The target was a bacterial ClbS/DfsB family four-helix bundle protein: MVLQEIIDDIHALKEDLESYERKYGVLSETFYESYINGEAPEDENWVLDWSDWAGAYKIWLRRQEQYRETIS

The starting nanobody, numbered sequentially along its chain, was: EVQLLESGGGEVQPGGSLRLSCAASGFEDDDYDDSWYRQAPGKQREWVSTIREEGGTLYAESVKGRFTISRDNAKNTLYLQMSSLRAEDTAVYYCAKRNYYYHVGNRTAYPYWGQGTLVTVKP

In silico complex, binder last:
């Protein structure tokens, strides 16, 4: 990936993460730590949302790593 | 090309068992969780089970204790072992695999769905 693509992805993912944070009332880092430790949603209708949220956070972290690698 | 192919559906008597399979191909390693859903005639699609990347499993209350989700990563195959089947389990069963990929101007954030496999539990 070229540097501008990495930056664009970081910004797009941040918008998605903020939308989930507003919907569920917790910041993505806190959510993700609970999620990987096995926290299940109280409402079965949230299962897909939480999967998407966790995926978005994981990729957002990966794009930040890629950014650091590219500028080093 | 991304593909999901469900198989293993069929007719079964109440109390019987079936094992569903979902063969996945063309997916990148950005996918995170695999799920089964089902849709009975005239009803909305409902979640059945999820297996998380780390192996944790989740079940809808209606199937807990009767269904078991599993995954063979070497074969890229998701399974649903169904037992103690009831008439209300009659539905088309779908696997869903999330392939979340962000790239400039191209966002793939949706579960991919197979075409489904029909499970009929006879009265």
């Amino acid at each position: 990936m070229v540097l501008q693509e990495i930056i664009d992805d970081i910004h797009a993912l941040k918008e998605d993460l903020e939308s989930y944070e507003r919907k569920y009332g917790v910041l993505s880092e806190t959510f993700y730590e609970s999620y990987i430790n096995g926290e299940a949603p109280e409402d079965e209708n949230w299962v897909l949302d939480w999967s998407d949220w966790a995926g978005a956070y994981k990729i957002w972290l990966r794009r930040q790593e890629q950014y650091r690698e590219t500028i080093s | 090309e991304v593909q999901l192919l469900e198989s293993g559906g069929g007719e079964v008597q109440p109390g019987g068992s079936l094992r569903l399979s979902c063969a996945a191909s063309g997916f990148e390693d950005d996918d995170y969780d695999d799920s089964w859903y089902r849709q009975a005639p005239g009803k909305q699609r409902e979640w059945v089970s999820t297996i998380r990347e780390e192996g944790g499993t989740l079940y809808a209350e209606s199937v807990k204790g009767r269904f078991t989700i599993s995954r063979d990563n070497a074969k890229n195959t998701l399974y649903l072992q169904m037992s103690s089947l009831r008439a209300e389990d009659t539905a088309v069963y779908y696997c869903a695999k999330r392939n979340y990929y962000y790239h400039v101007g191209n966002r793939t954030a949706y579960p991919y769905w197979g075409q489904g496999t029909l499970v009929t539990v006879k009265p």

Every structure and binding outcome here was computed, and none was measured.

The first variant combined T50S, Y102T, V104I and R107W, which left the nanobody's predicted affinity about where it was. In CDR3, threonine at 102 gave up the tyrosine's packing against target D9, A12 and L13. Tryptophan at 107 traded a salt bridge to target D16 for a hydrogen bond and leaned on target L13 and A56, so gains and losses may have cancelled. The starting design stayed on as the parent.

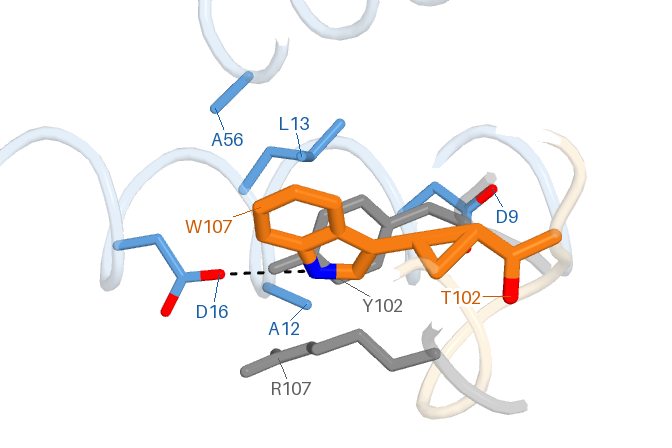
Y102T and R107W near target D9, L13 and D16, with old side chains gray, new ones orange and target residues blue. Throughout, dashed lines are the polar contacts of just the one model drawn; the text counts only contacts that most of the models share.

My reading of the model was that N99D, Y100L, H103S and R107I left binding essentially unchanged. The binder's Y100 had covered target L13, G55, A56 and I59 and hydrogen-bonded to D16, whereas leucine kept only I59. Isoleucine at 107 lost the salt bridge but settled against target L13 and D16, perhaps compensating with nonpolar contact. The parent was kept.

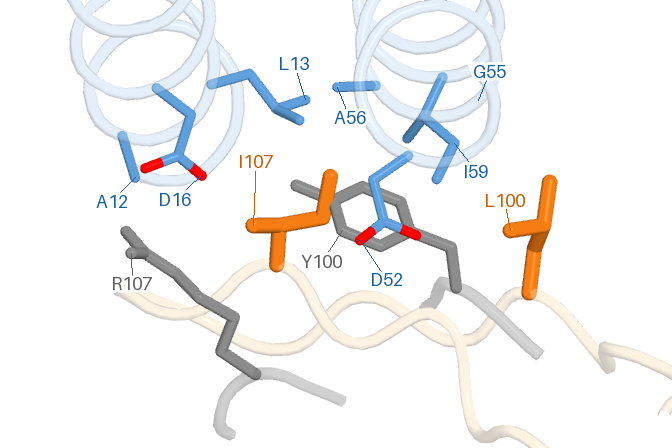
Y100L and R107I beside target L13, D16 and I59.

The predicted affinity with D31Y, E53A, R98Y and R107I exceeded the parent's. Position 31 in CDR1, previously without a stable partner, now laid a ring against target K58 and I59 and made a backbone hydrogen bond to K58. Tyrosine at 98 lay along target L48, S51 and D52, and isoleucine at 107 met target L13. The old salt bridges from 53, 98 and 107 disappeared, although the binder's E54 took over the one to target K58. Broader packing plausibly outweighed the lost charge pairs, and all four mutations were carried forward.

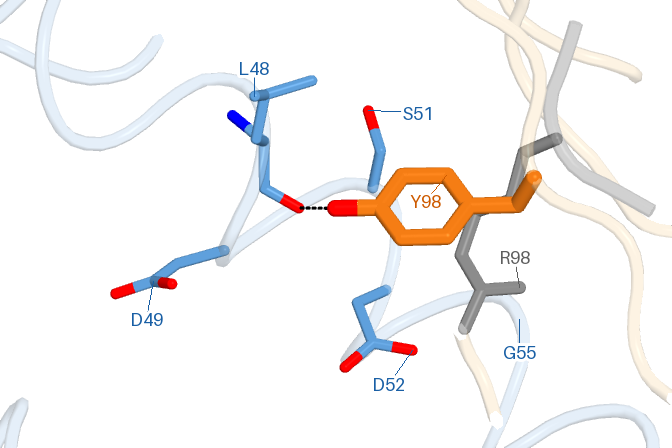
R98Y beside target L48, S51 and D52.

Within this new parent, R52D, E54D, Y102V and V104R sharply decreased predicted affinity and were dropped. The binder's R52 had rested on target Y35 and donated hydrogen bonds to the backbone of Y35 and E39, which a charged aspartate side chain could not do. That was only a possible cause, since the variant had no reliable modelled position.

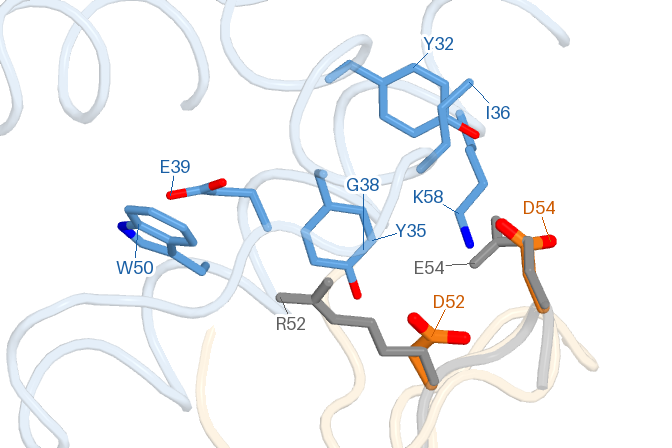
R52D and E54D, laid onto the parent's pose, near target Y35, E39 and K58.

I took from the prediction that D33S, T50F, R52L and V104R greatly weakened binding. No convincing complex emerged, and the parent stood. Its D33 and R52 both hydrogen-bonded to target Y35, with D33 also reaching target S51, so a shorter serine and a nonpolar leucine may have undone that network.

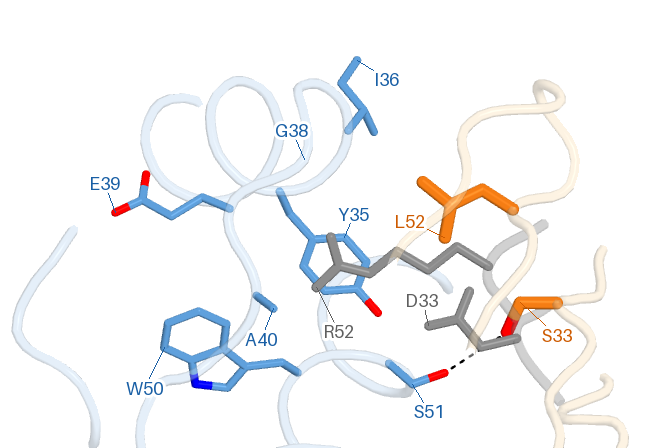
R52L and D33S near target Y35, E39 and S51.

The computed affinity with D33N, E54Q, Y100L and A109R trailed far behind the parent's. The amides removed the charge from two interface acids, including the partner of target K58, while leucine could not repeat the tyrosine's hydrogen bonds to target D52. With the docking uncertain, no single mutation could be blamed, and none was kept.

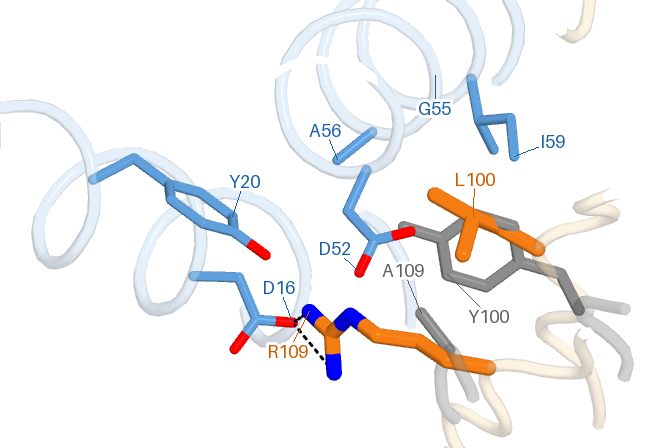
Y100L and A109R near target D16, D52 and I59.

Introducing Y31H, E54H, L58T and N106D cut predicted affinity steeply, leaving no trustworthy pose and the same parent. The histidines replaced two binder residues that held target K58, one by packing and one by charge. Threonine also offered less nonpolar surface where leucine had met target A40. Either loss might have mattered.

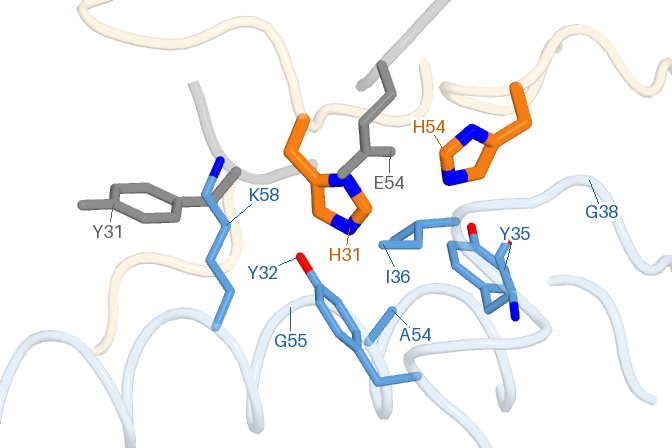
Y31H and E54H near target I36 and K58.

By the model's estimate, Y31F, D33Q, Y98R and G105I made binding much weaker. Restoring arginine at 98 removed the ring lying along target L48, S51 and D52. However, the starting design had docked with that arginine, so the reversion alone seemed unlikely to explain why this variant found no settled position. It was discarded.

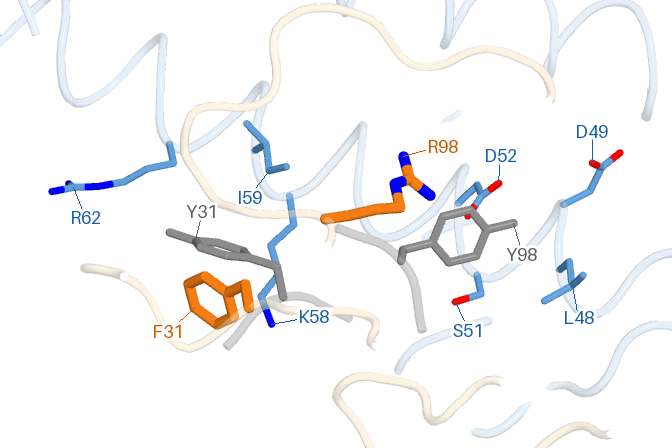
Y31F and Y98R near target L48, D52, K58 and I59.

The affinity expected from Y31S, T50W, G105Y and I107N fell far below the parent's. Smaller polar side chains replaced those packed against target K58, I59 and L13, and tryptophan may have crowded a spot where threonine only grazed target V47. The model gave no dependable structure to check this against, and the parent remained.

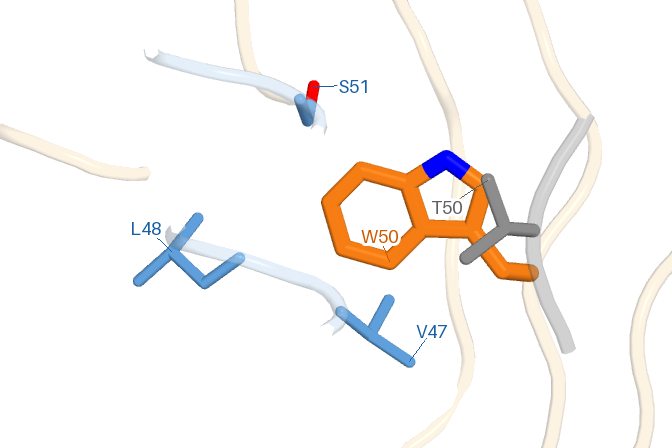
T50W beside target V47, L48 and S51.

Together, Y31F, D33M and G105D lowered computed affinity drastically and were set aside. Methionine could not reproduce the aspartate's hydrogen bonds to target Y35 and S51, which made it a reasonable suspect. Still, the binder could not be placed with confidence, and losing a hydroxyl at 31 or a flexible glycine at 105 could have contributed.

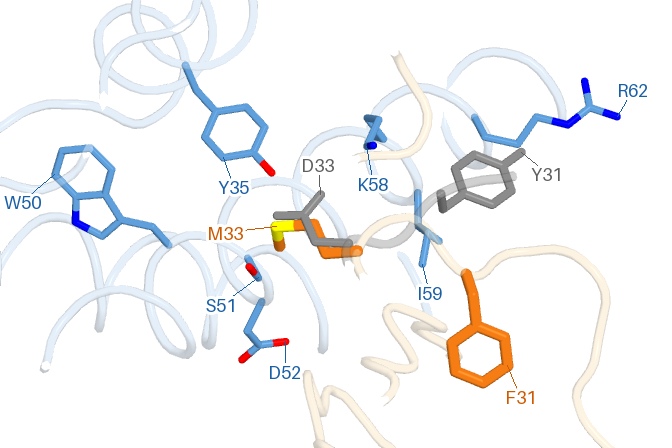
Y31F and D33M, laid onto the parent's pose, near target Y35, S51 and K58.

As I read the prediction, R52N, A53D, L58M and Y102V strengthened binding. In CDR2, asparagine at 52 kept a hydrogen bond to the backbone of target Y35 and added contact with I36, while aspartate at 53 formed a salt bridge with target K58. The flexible methionine stretched along target Y35, G38, E39 and A40, where leucine had reached only A40. Valine at 102 nestled against target D9, L13 and I59, replacing a tyrosine that had only brushed the surface. Closer fit at several sites probably helped, and this variant became the parent.

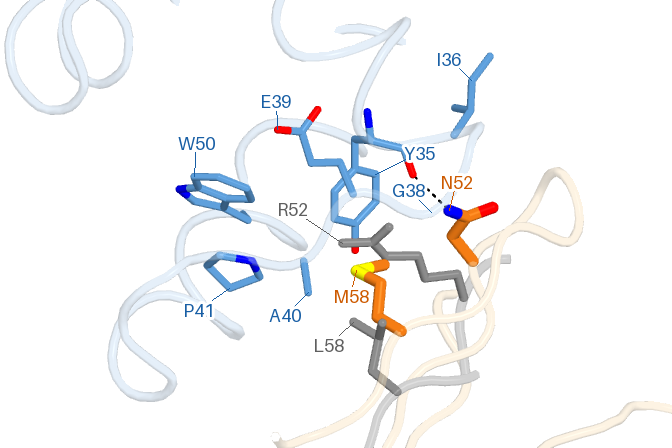
R52N and L58M beside target Y35, I36 and A40.

The modelled affinity with Y31L, E54F and V102F was far lower than that parent's, and no credible complex formed. Phenylalanine at 54 could make no salt bridge to target K58, leucine removed the ring covering target A54, G55 and K58, and a ring at 102 may have fitted less neatly than valine. None was retained.

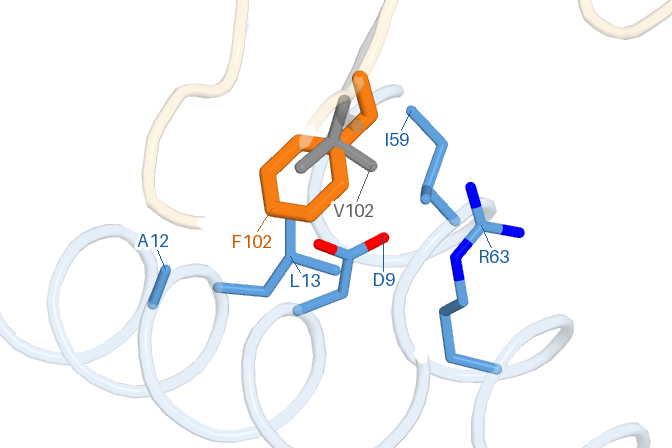
V102F near target D9, L13 and I59.

The combination of G56D, I107L and A109S greatly decreased predicted affinity and was also dropped. Aspartate at 56 gained contact with target I36 and N37, leucine still met target A12 and L13, and serine hydrogen-bonded to target D52. The binder's N52 lost its packing on target I36, but the contacts did not explain so large a fall.

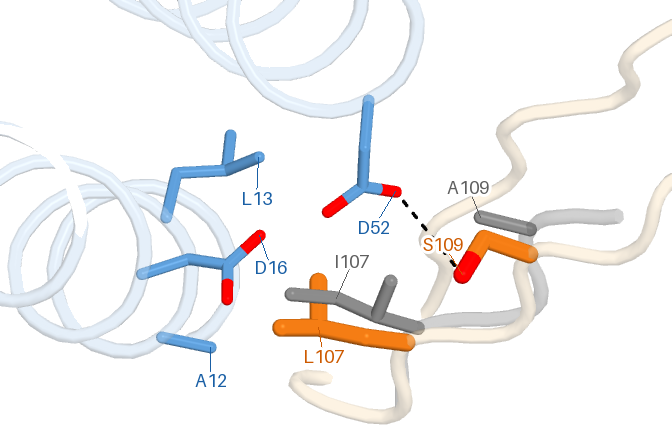
I107L and A109S near target A12, L13 and D52.

The calculation suggested that D53N, Y100I and V104G greatly strengthened binding. Isoleucine at 100 kept packing against target D52, G55 and I59 while giving up L13, A56 and the hydrogen bond to D16. Asparagine at 53 held target K58 by a hydrogen bond instead of a salt bridge, and glycine preserved the backbone bond to target D9. Elsewhere, the binder's D30 gained contact with target I59 and a salt bridge to R63. A slimmer CDR3 may have let the loops seat better, though no mutation was tested alone. All three entered the parent.

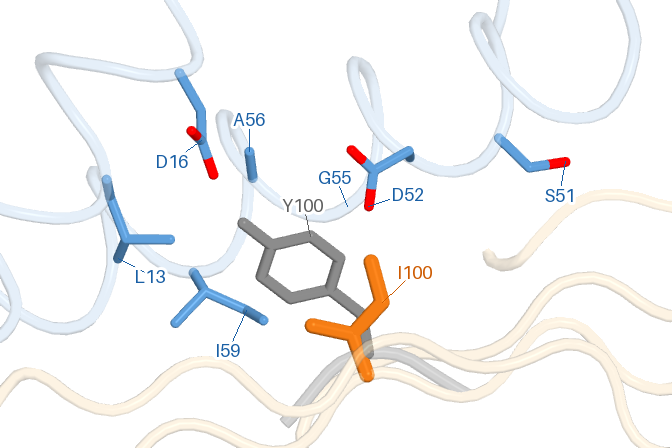
Y100I beside target D52, G55 and I59.

The predicted affinity with N52L, N53W and M58Y lagged far behind the parent's. Leucine lost the hydrogen bonds to the backbone of target Y35 and I36, tryptophan let go of target K58, and the binder's D33 lost its hold on Y35. New hydrogen bonds from tyrosine at 58 to the target backbone apparently could not compensate, so the parent stayed.

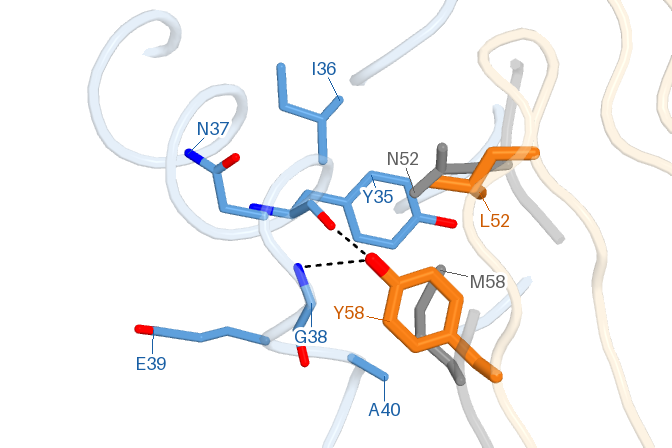
M58Y and N52L near target Y35, I36 and G38.

Adding D33Q, V102Y and A109K reduced modelled affinity severely. Yet glutamine kept the bonds to target Y35 and S51, tyrosine reached target D16, and lysine paired with target D52. The cost may have arisen elsewhere, as binder positions 52, 53 and 107 lost contacts with target I36, K58 and A12, respectively. The variant was not adopted.

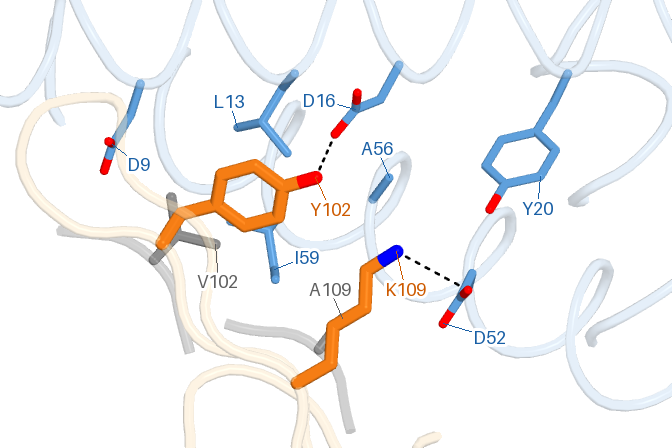
V102Y and A109K near target L13, D16 and D52.

My conclusion from the model was that Y31A, N52Q, E54D and N106H weakened binding a great deal. Alanine stripped away the ring spanning target A54, G55, K58 and I59. The mutations at 52 and 54 preserved chemistry but altered reach, possibly misplacing bonds to target Y35, I36 and K58. The pose was too uncertain to tell, and the parent was retained.

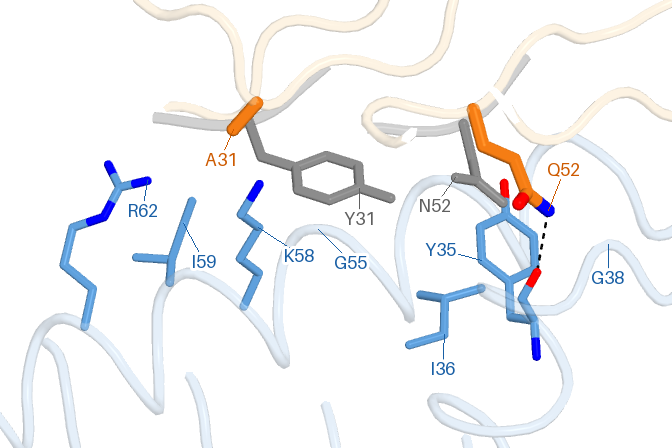
Y31A and N52Q near target Y35, I36, K58 and I59.

The best design overall was therefore the variant that added D53N, Y100I and V104G, predicted to bind far better than the starting nanobody: EVQLLESGGGEVQPGGSLRLSCAASGFEDDYYDDSWYRQAPGKQREWVSTINNEGGTMYAESVKGRFTISRDNAKNTLYLQMSSLRAEDTAVYYCAKYNIYVHGGNITAYPYWGQGTLVTVKP

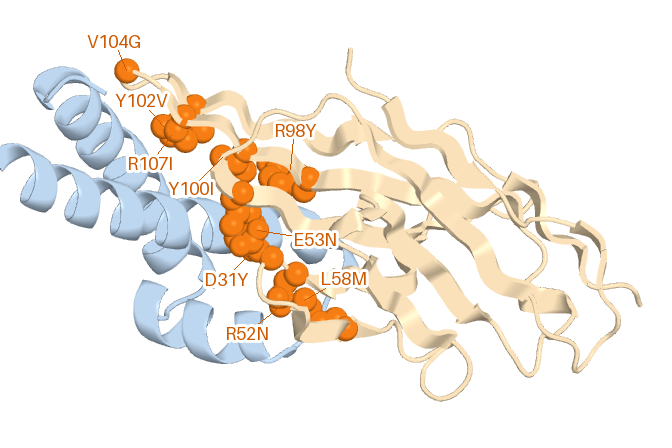
The final complex, with the target pale blue, the binder pale orange and side chains that differ from the start as orange spheres.

So what did this target want? Along its helices, the predictions favored tyrosines at binder positions 31 and 98, covering the target from S51 to I59, and compact, branched side chains at 100, 102 and 107 around target L13 and I59. Glycines at 104 and 105 sufficed for backbone bonds to target D9. Around target Y35 and the adjoining loop, the preference was for short hydrogen-bonding residues, the binder's D33 and N52, with a pliable methionine at 58. Acids at 30 and 54 met target R63 and K58, and framework W47 rested on target E44 and V47.

The predictions went against variants that replaced the binder's Y31, D33 or E54, or put leucine or an acid at 52, although these mutations always came with others. They also disfavored variants that gained local contacts while loosening CDR2's hold on target Y35, I36 and K58.